Changes at the interface of an antibody Fv designed against Mediator subunit 11

The starting design was an antibody Fv that lay across helices of Mediator of RNA polymerase II transcription subunit 11. Every structure and binding effect described here was predicted by computation, and none was measured.

Target: MATYSLANERLRALEDIEREIGAILQNAGTVILELSKEKSNERLLDRQAAAFTASVQHVEAELSAQIRYLTQPPCAIMDSHSRKK

Starting design: VH: QVQLQQPGTELVNPGASLKMSCKTSGYSFTAYFMHWVKQTPGQGLEWIGAILPLTGLISYSQKFKGKATLTTDTSSSTAYMQLSSLTSEDSAVYYCARNEKLALAYWGQGTSVTVSS VL: QIVLTQSPSSLAVSVGEKVTLSCKSSQSLVLFLSQKNALAWYQQKSGRSPKLLLHWASTRASGVPDRFTGSGSGTDFTLTISSVKAEDLAVYYCQQQLGYSITFGGGTKLEIK

Structure prediction before any mutation:
């Protein structure tokens, strides 16, 4: 029960990371499209750059947490279900 | 320039729910996590949770799961926290704070909540 | 859960003295790509909101005097006030954000003699 629940929480965290990475890629696409214009909307670009930077920092932080969880001694990680992600 | 405005004081009855606001201005509301922090007298800072309006991602401290609910209203650039089933232990100052560079760079002035007997 | 342990819990010093505050993390706070530390320091004066002093362990926030310096990496971090002023009377907190979640240290209360 507890081992299975911990594994589900880890998978949920990885799914949240995947969703935020998806948002990062969409934001990058928006920036690229705006930069291709003759006159770029500077306010829009600043907003999208801030969002991009913030999301990358949070994804790096959450991935760092997940990496440390997966490299902990087995007794600290009951299921130790680290899979390729 | 960046401003987070919170109501100063809330007096509520035990057992009730309270939804408090954090009205923002001066930045792109959807691009940054909004965090909520509790501080009781004589205690330090306790993290409650955070919400990213852009994606709807929410993270709660285990202690506050089931107690706190975080929402946003993008049209008014306002973040909300609802506390349920209030008791005297919920009497505290509650801050909203905007995340930047993995730190809380901007803080509201705090909402002082008193749960009357 | 990552635990931050601050020491001392309180201290009193004279104006002009050097103060060193400790924050120890139960886990490394190093970010795997940027190699920055997800550690911040705050100052909170009585009746006021916390104020960000440092982020990434050692980078001063805008407007913070250079007498406040941060050092350390991994699990051991230090906030140093090189020459304490009367206005530095406050509680000092460290904070980690290795992930989407945050924890705070218990705080160090700095008093001026």
């Amino acid at each position: 029960m507890a081992t299975y629940s911990l594994a589900n929480e880890r998978l949920r965290a990885l799914e949240d990371i995947e969703r935020e990475i998806g948002a990062i890629l969409q934001n990058a696409g928006t920036v690229i499209l705006e930069l291709s214009k003759e006159k770029s909307n500077e306010r829009l670009l600043d907003r999208q750059a801030a969002a991009f930077t913030a999301s990358v920092q949070h994804v790096e932080a959450e991935l760092s947490a997940q990496i440390r969880y997966l490299t902990q001694p087995p007794c600290a990680i009951m299921d130790s279900h680290s899979r390729k992600k | 320039q960046v401003q987070l405005q919170q109501p100063g004081t809330e007096l509520v009855n035990p057992g009730a729910s309270l939804k408090m606001s954090c009205k923002t201005s001066g930045y792109s509301f959807t691009a940054y996590f909004m965090h909520w922090v509790k501080q009781t007298p004589g205690q330090g800072l306790e993290w409650i949770g955070a919400i990213l309006p852009l994606t709807g991602l929410i993270s709660y401290s285990q202690k506050f799961k089931g107690k706190a609910t975080l929402t946003t209203d993008t049209s008014s650039s306002t973040a909300y926290m609802q506390l349920s089933s209030l008791t005297s232990e919920d009497s505290a100052v509650y801050y909203c704070a905007r995340n930047e560079k993995l730190a809380l760079a901007y803080w509201g002035q705090g909402t002082s909540v008193t749960v009357s007997s | 859960q990552i635990v931050l342990t601050q020491s001392p819990s309180s201290l009193a010093v004279s104006v002009g003295e050097k103060v060193t505050l400790s924050c120890k993390s139960s886990q490394s706070l190093v970010l795997f790509l940027s190699q920055k530390n997800a550690l911040a320091w705050y100052q909170q004066k009585s009746g006021r909101s916390p104020k960000l002093l440092l982020h990434w362990a050692s980078t001063r926030a805008s407007g913070v005097p250079d007498r406040f310096t941060g050092s350390g990496s991994g699990t051991d971090f230090t906030l140093t006030i090189s020459s304490v002023k009367a206005e530095d009377l406050a509680v000092y907190y460290c904070q980690q954000q290795l992930g989407y979640s945050i924890t705070f240290g218990g705080g160090t209360k700095l008093e001026i003699k």

Numbering is sequential along each chain, with binder residues marked VH or VL. The first two VH loops reached target Asp16, Ala23 and the stretch from Arg47 to His58. The third loops of both chains met around target His58 and Ala61, while the first VL loop followed the helix from Glu60 to Arg68, forming several backbone hydrogen bonds. This design was the initial reference, meaning the best design so far, from which each variant was made and against which it was judged.

Valine in place of VH Leu57 was predicted to strengthen binding. The shorter side chain still touched target Asp16, and VH Leu52, Leu54 and Thr55 gained contacts with target Glu20, Ala23 and Arg19, respectively. The second VH loop may have settled closer to the helix. This variant became the reference.

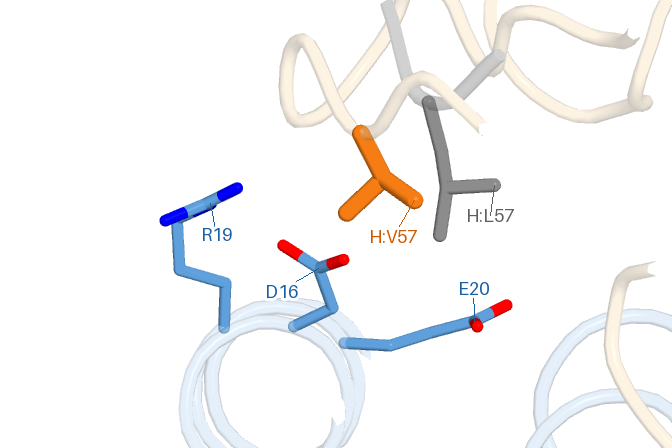
Valine (orange) in place of VH Leu57 (gray), with target Asp16, Arg19 and Glu20 in blue. These views use one predicted model apiece and draw its polar contacts as dashes; the discussion ignores those that don't recur across predictions.

With arginine in place of VH Leu52, lysine in place of VL Leu31 and histidine in place of VL Tyr100, predicted affinity fell sharply. The variant could not be placed reliably on the target. All three original residues had touched target glutamates, but offering potentially complementary charges evidently did not suffice.

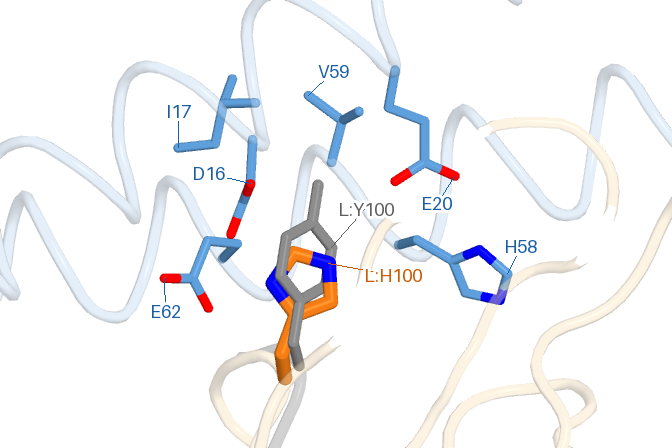
Histidine in place of VL Tyr100, laid onto the reference pose near target Glu20, His58 and Glu62.

Serine in place of VL Leu31 was predicted to weaken binding greatly. The leucine had rested against target Glu60 and Ala61, and without it no dependable pose emerged. A small polar side chain probably could not supply the nonpolar surface that seated this loop on the helix.

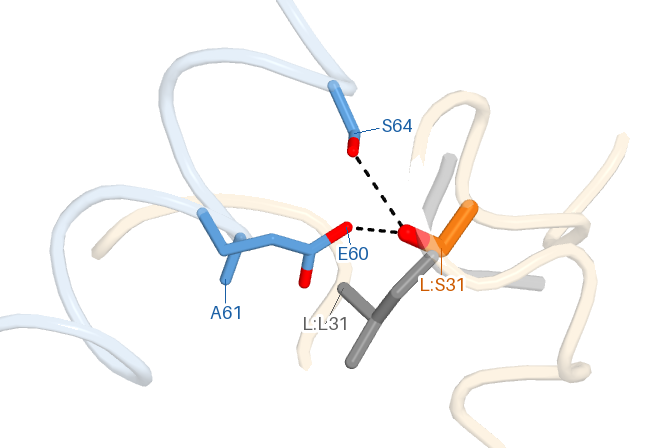
Serine in place of VL Leu31, with target Glu60, Ala61 and Ser64.

Phenylalanine in place of VH Tyr27, leucine in place of VL Phe32 and valine in place of VL Leu98 left predicted affinity about the same. VH position 27 lost a marginal contact with target Arg47. VL Leu32 kept the backbone hydrogen bond to target Ser64 while trading Glu60 and Leu63 for Arg68, and VL Val98 still met target Ala65. The changes were not retained.

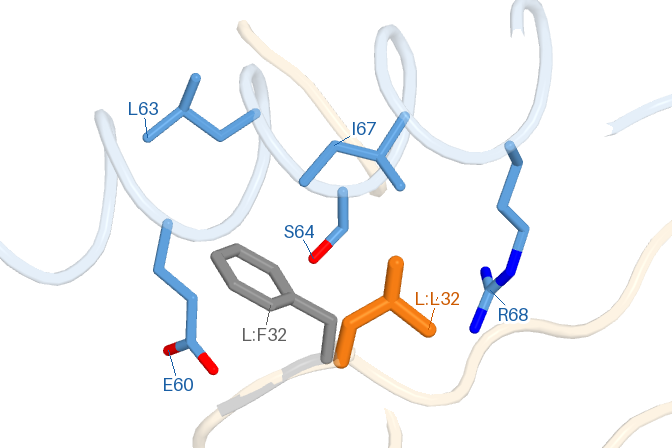
Leucine in place of VL Phe32, with target Glu60, Leu63, Ser64, Ile67 and Arg68.

Tyrosine in place of VH Phe33, together with histidine and tyrosine in place of VL Leu31 and Ser34, made predicted affinity fall steeply. No reliable structure showed what became of the contacts with target His58, Glu60 and Ala61. Losing VL Leu31 was a plausible cause, given the result with serine there.

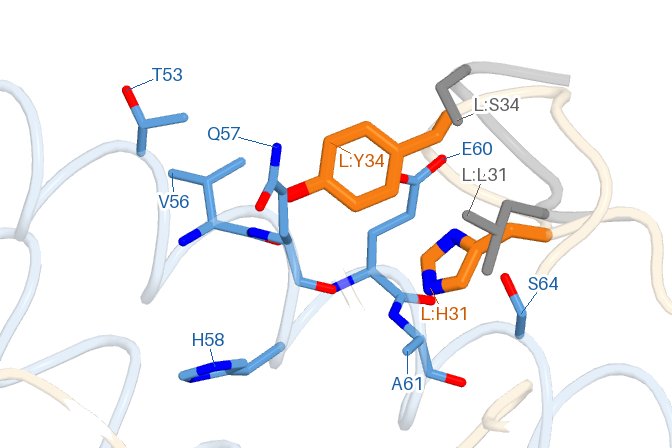
Histidine and tyrosine in place of VL Leu31 and Ser34, laid onto the reference pose near target Gln57, Glu60 and Ala61.

Methionine in place of VL Leu98 made little difference to predicted binding. Its contact moved from target Ala65 to Ser64, and VL Ser28 lost its backbone hydrogen bond to target Arg68. The position seemed to tolerate different nonpolar side chains, and the reference stood.

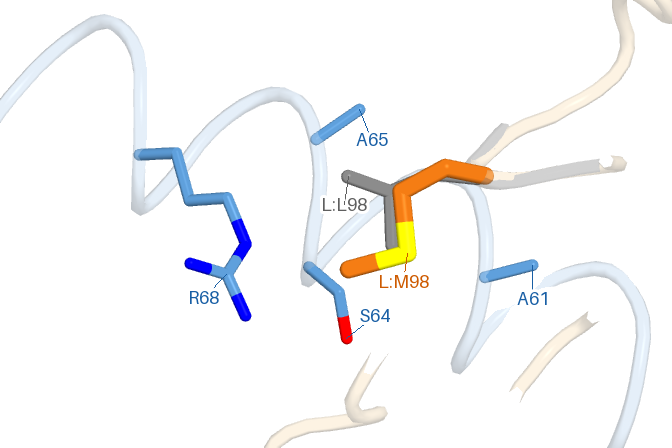
Methionine in place of VL Leu98, with target Ala61, Ser64, Ala65 and Arg68.

Tyrosine in place of VH Phe33, with phenylalanines in place of VH Leu52 and Leu54, was predicted to strengthen binding. The tyrosine stayed against target His58 and added a hydrogen bond to Glu20, a natural partner for its hydroxyl. VH Phe52 left target Glu20 for Ala51, Ala54 and Ser55, while VH Phe54 left target Ala23 for Asn27, Gln48 and Ala51. Broad rings may suit this surface because its alanines leave room for them. A few contacts elsewhere were lost, and no single change could be credited. All three were carried forward.

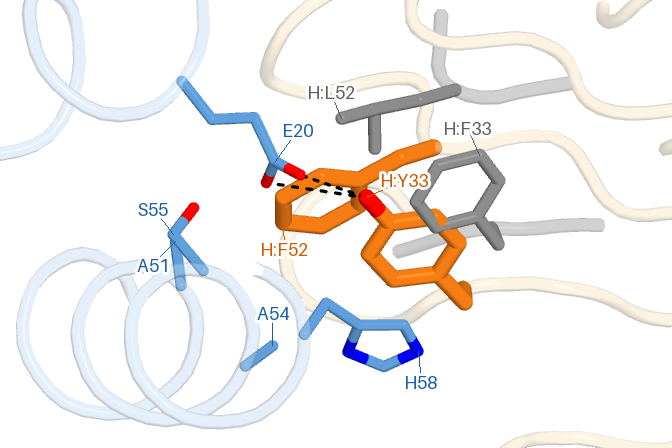
Phenylalanine and tyrosine in place of VH Leu52 and Phe33, with target Glu20, Ala51, Ala54, Ser55 and His58.

With leucine in place of VH Asn99, predicted affinity fell. The asparagine had lain against target His58, whereas leucine found no consistent partner. VH Tyr33 gained a hydrogen bond to that histidine, but other VH contacts lapsed. A compact polar residue apparently fitted better here.

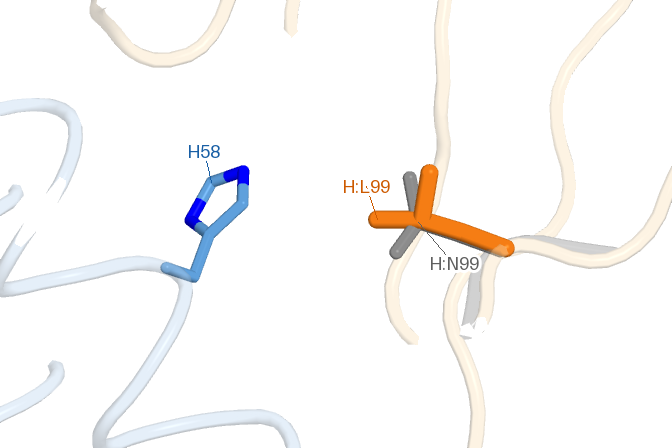
Leucine in place of VH Asn99, with target His58.

Serines in place of VH Thr30 and Lys101, methionine in place of VH Val57 and leucine in place of VL Phe32 brought a rise in predicted affinity. The serines, like their predecessors, only grazed target Arg47 and Gln57. Methionine kept target Asp16 but lost Glu20, and leucine kept Ser64 and Ile67 but lost Glu60 and Leu63. These contacts did not explain the gain. The variant became the reference.

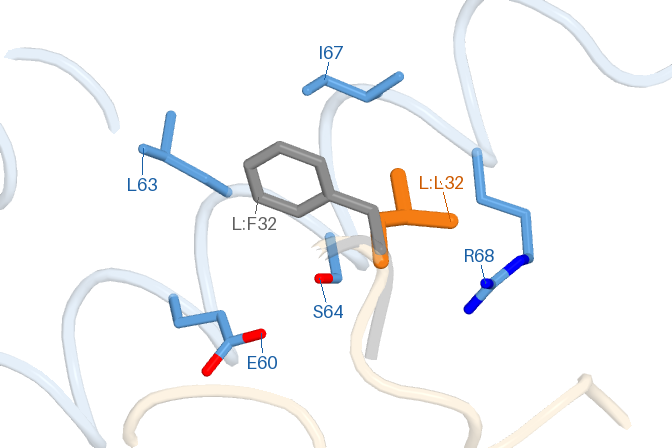
Leucine in place of VL Phe32, beside target Glu60, Leu63, Ser64, Ile67 and Arg68.

Serine, glutamine and asparagine in place of VH Tyr33, Met57 and Leu102 were predicted to weaken binding severely. The original residues had covered target Asp16, Gln57 and His58 and hydrogen-bonded to Glu20. The variant had no trustworthy pose, perhaps because two large side chains around target His58 were removed at once.

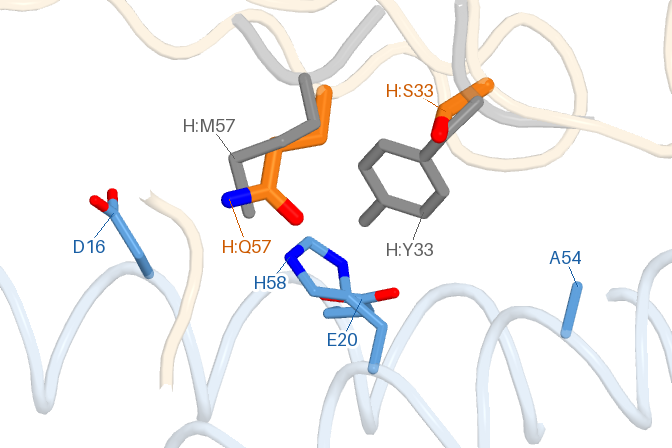
Glutamine and serine in place of VH Met57 and Tyr33, with target Asp16, Glu20, Ala54 and His58.

With valine in place of VH Ala31, asparagine in place of VH Ser101 and tyrosine in place of VL Gly99, predicted affinity fell markedly. Valine kept the alanine's contacts, and asparagine added a hydrogen bond to target Gln57. Tyrosine took over target Ala65 from VL Leu98, which shifted to target Ala61. Replacing glycine may have strained the third VL loop, although that change was not tested alone.

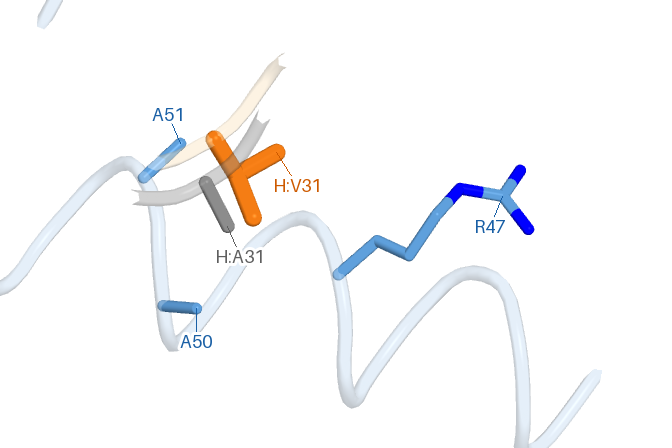
Valine in place of VH Ala31, with target Arg47, Ala50 and Ala51.

Isoleucines in place of VL Val30 and Leu32, histidine in place of VL Leu31 and tyrosine in place of VL Trp56 were predicted to weaken binding greatly. The three adjacent residues had held the target helix between Glu60 and Arg68. As with earlier replacements of VL Leu31, the binding arrangement became uncertain.

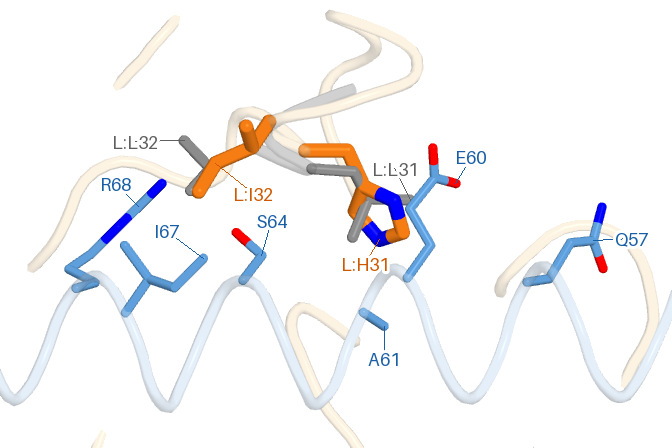
Isoleucine and histidine in place of VL Leu32 and Leu31, with target Glu60, Ala61, Ser64 and Ile67.

Histidine in place of VH Ser101, with isoleucine and glutamine in place of VL Ser34 and Tyr100, led predicted affinity to fall. Histidine gained hydrogen bonds to target Gln57, and both VL positions kept their backbone bonds. However, their side-chain hydrogen bonds to target Glu60 and Glu20 disappeared, as did the ring's contact with His58. These losses probably outweighed the gains.

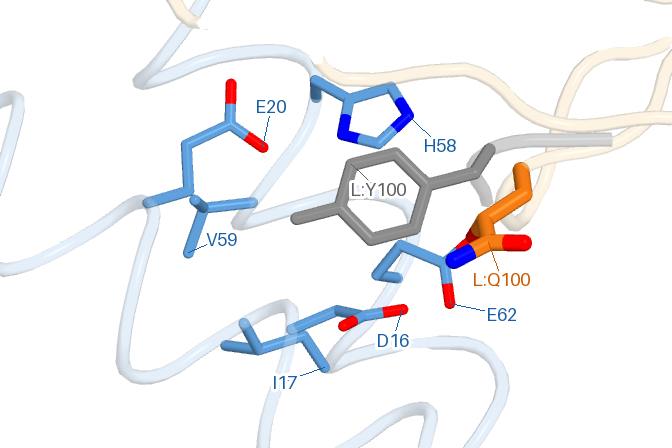
Glutamine in place of VL Tyr100, with target Glu20, His58 and Glu62.

Leucine and glycine in place of VH Phe52 and Met57, plus isoleucine in place of VL Leu32, were predicted to weaken binding substantially. Isoleucine preserved the contacts with target Ser64 and Ile67, but the second VH loop lost contacts with target Asp16, Gln48, Ala51 and Ala54. That loop was the likelier source of the decline.

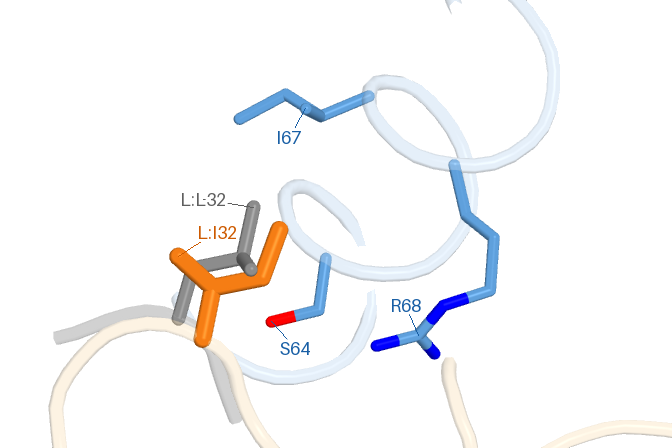
Isoleucine in place of VL Leu32, with target Ser64, Ile67 and Arg68.

With threonine in place of VL Ser28, predicted affinity was essentially unchanged. Threonine still touched target Arg68 but lacked the backbone hydrogen bond, a loss possibly offset by VL Leu32 reaching the same arginine. Serine was retained.

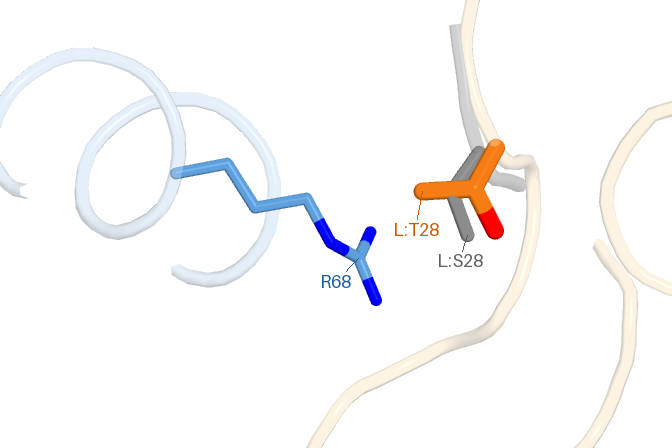
Threonine in place of VL Ser28, with target Arg68.

Glutamates in place of VH Met57 and VL Ser34, with phenylalanine in place of VL Leu31, produced a large fall in predicted affinity. No reliable pose was obtained. The new acids occupied positions that had faced target Asp16 and Glu60, so charge repulsion may have compounded the loss of the leucine.

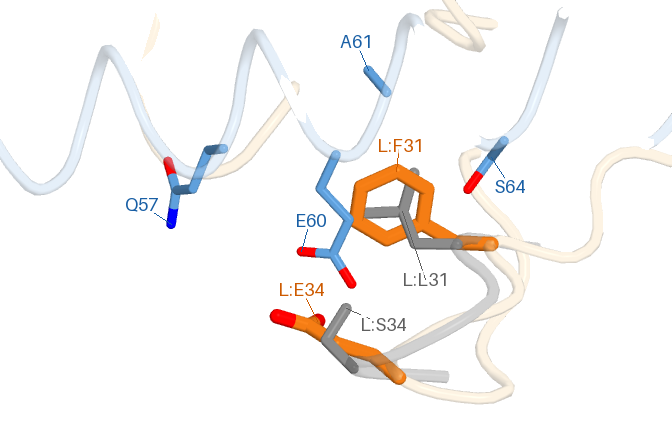
Phenylalanine and glutamate in place of VL Leu31 and Ser34, with target Gln57, Glu60, Ala61 and Ser64.

Isoleucine and tyrosine in place of VH Thr55 and Leu102, with asparagine and valine in place of VL Ser28 and Leu33, were predicted to weaken binding. Isoleucine settled against target Glu20 and Ala23, tyrosine added hydrogen bonds to target Glu60 and the Gln57 backbone, and both VL positions kept their partners. The contacts gave no clear reason for the decline.

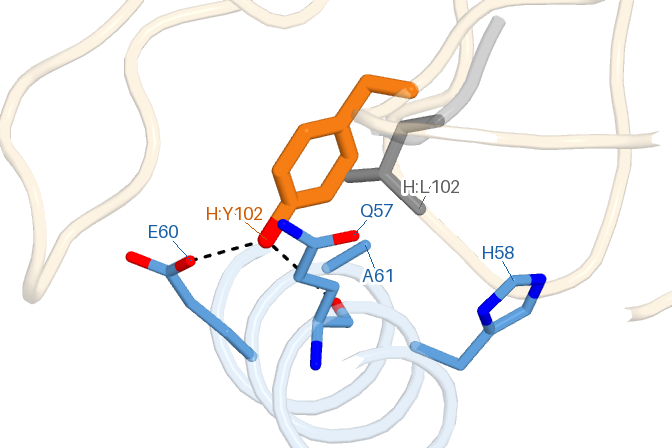
Tyrosine in place of VH Leu102, with target Gln57, His58, Glu60 and Ala61.

The best design overall differed from the start by carrying VH Ser30, Tyr33, Phe52, Phe54, Met57 and Ser101, and VL Leu32. Its interface was modelled with confidence, and its predicted affinity was far above that of the starting design.

Final design: VH: QVQLQQPGTELVNPGASLKMSCKTSGYSFSAYYMHWVKQTPGQGLEWIGAIFPFTGMISYSQKFKGKATLTTDTSSSTAYMQLSSLTSEDSAVYYCARNESLALAYWGQGTSVTVSS VL: QIVLTQSPSSLAVSVGEKVTLSCKSSQSLVLLLSQKNALAWYQQKSGRSPKLLLHWASTRASGVPDRFTGSGSGTDFTLTISSVKAEDLAVYYCQQQLGYSITFGGGTKLEIK

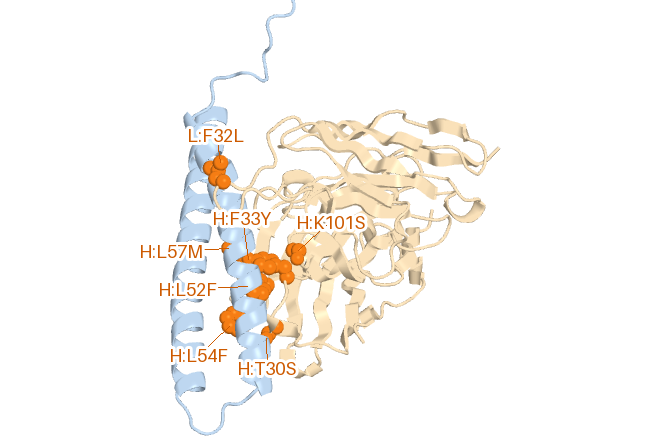
The final complex, with the target pale blue, the binder pale orange and side chains that differ from the start as orange spheres.

Against this target, the predictions favored a first VL loop hydrogen-bonded through its backbone to target Glu60, Ser64 and Arg68, with leucine at VL position 31 and serine at 34. Around target Glu20 and His58, they favored tyrosines at VH 33 and VL 100, each supplying a ring and a hydrogen bond, alongside VH Asn99 and Leu102. Phenylalanines at VH 52 and 54 suited the alanine-rich patch, with methionine at VH 57 beside target Asp16. Except for VL Leu31 and VH Asn99, these preferences rested on combined changes. VL positions 28 and 98 tolerated conservative replacements. The predictions argued against replacing VL Leu31 and, less directly, against adding bulk at VL Gly99, stripping side chains from around target His58, or setting acids opposite target Asp16 and Glu60.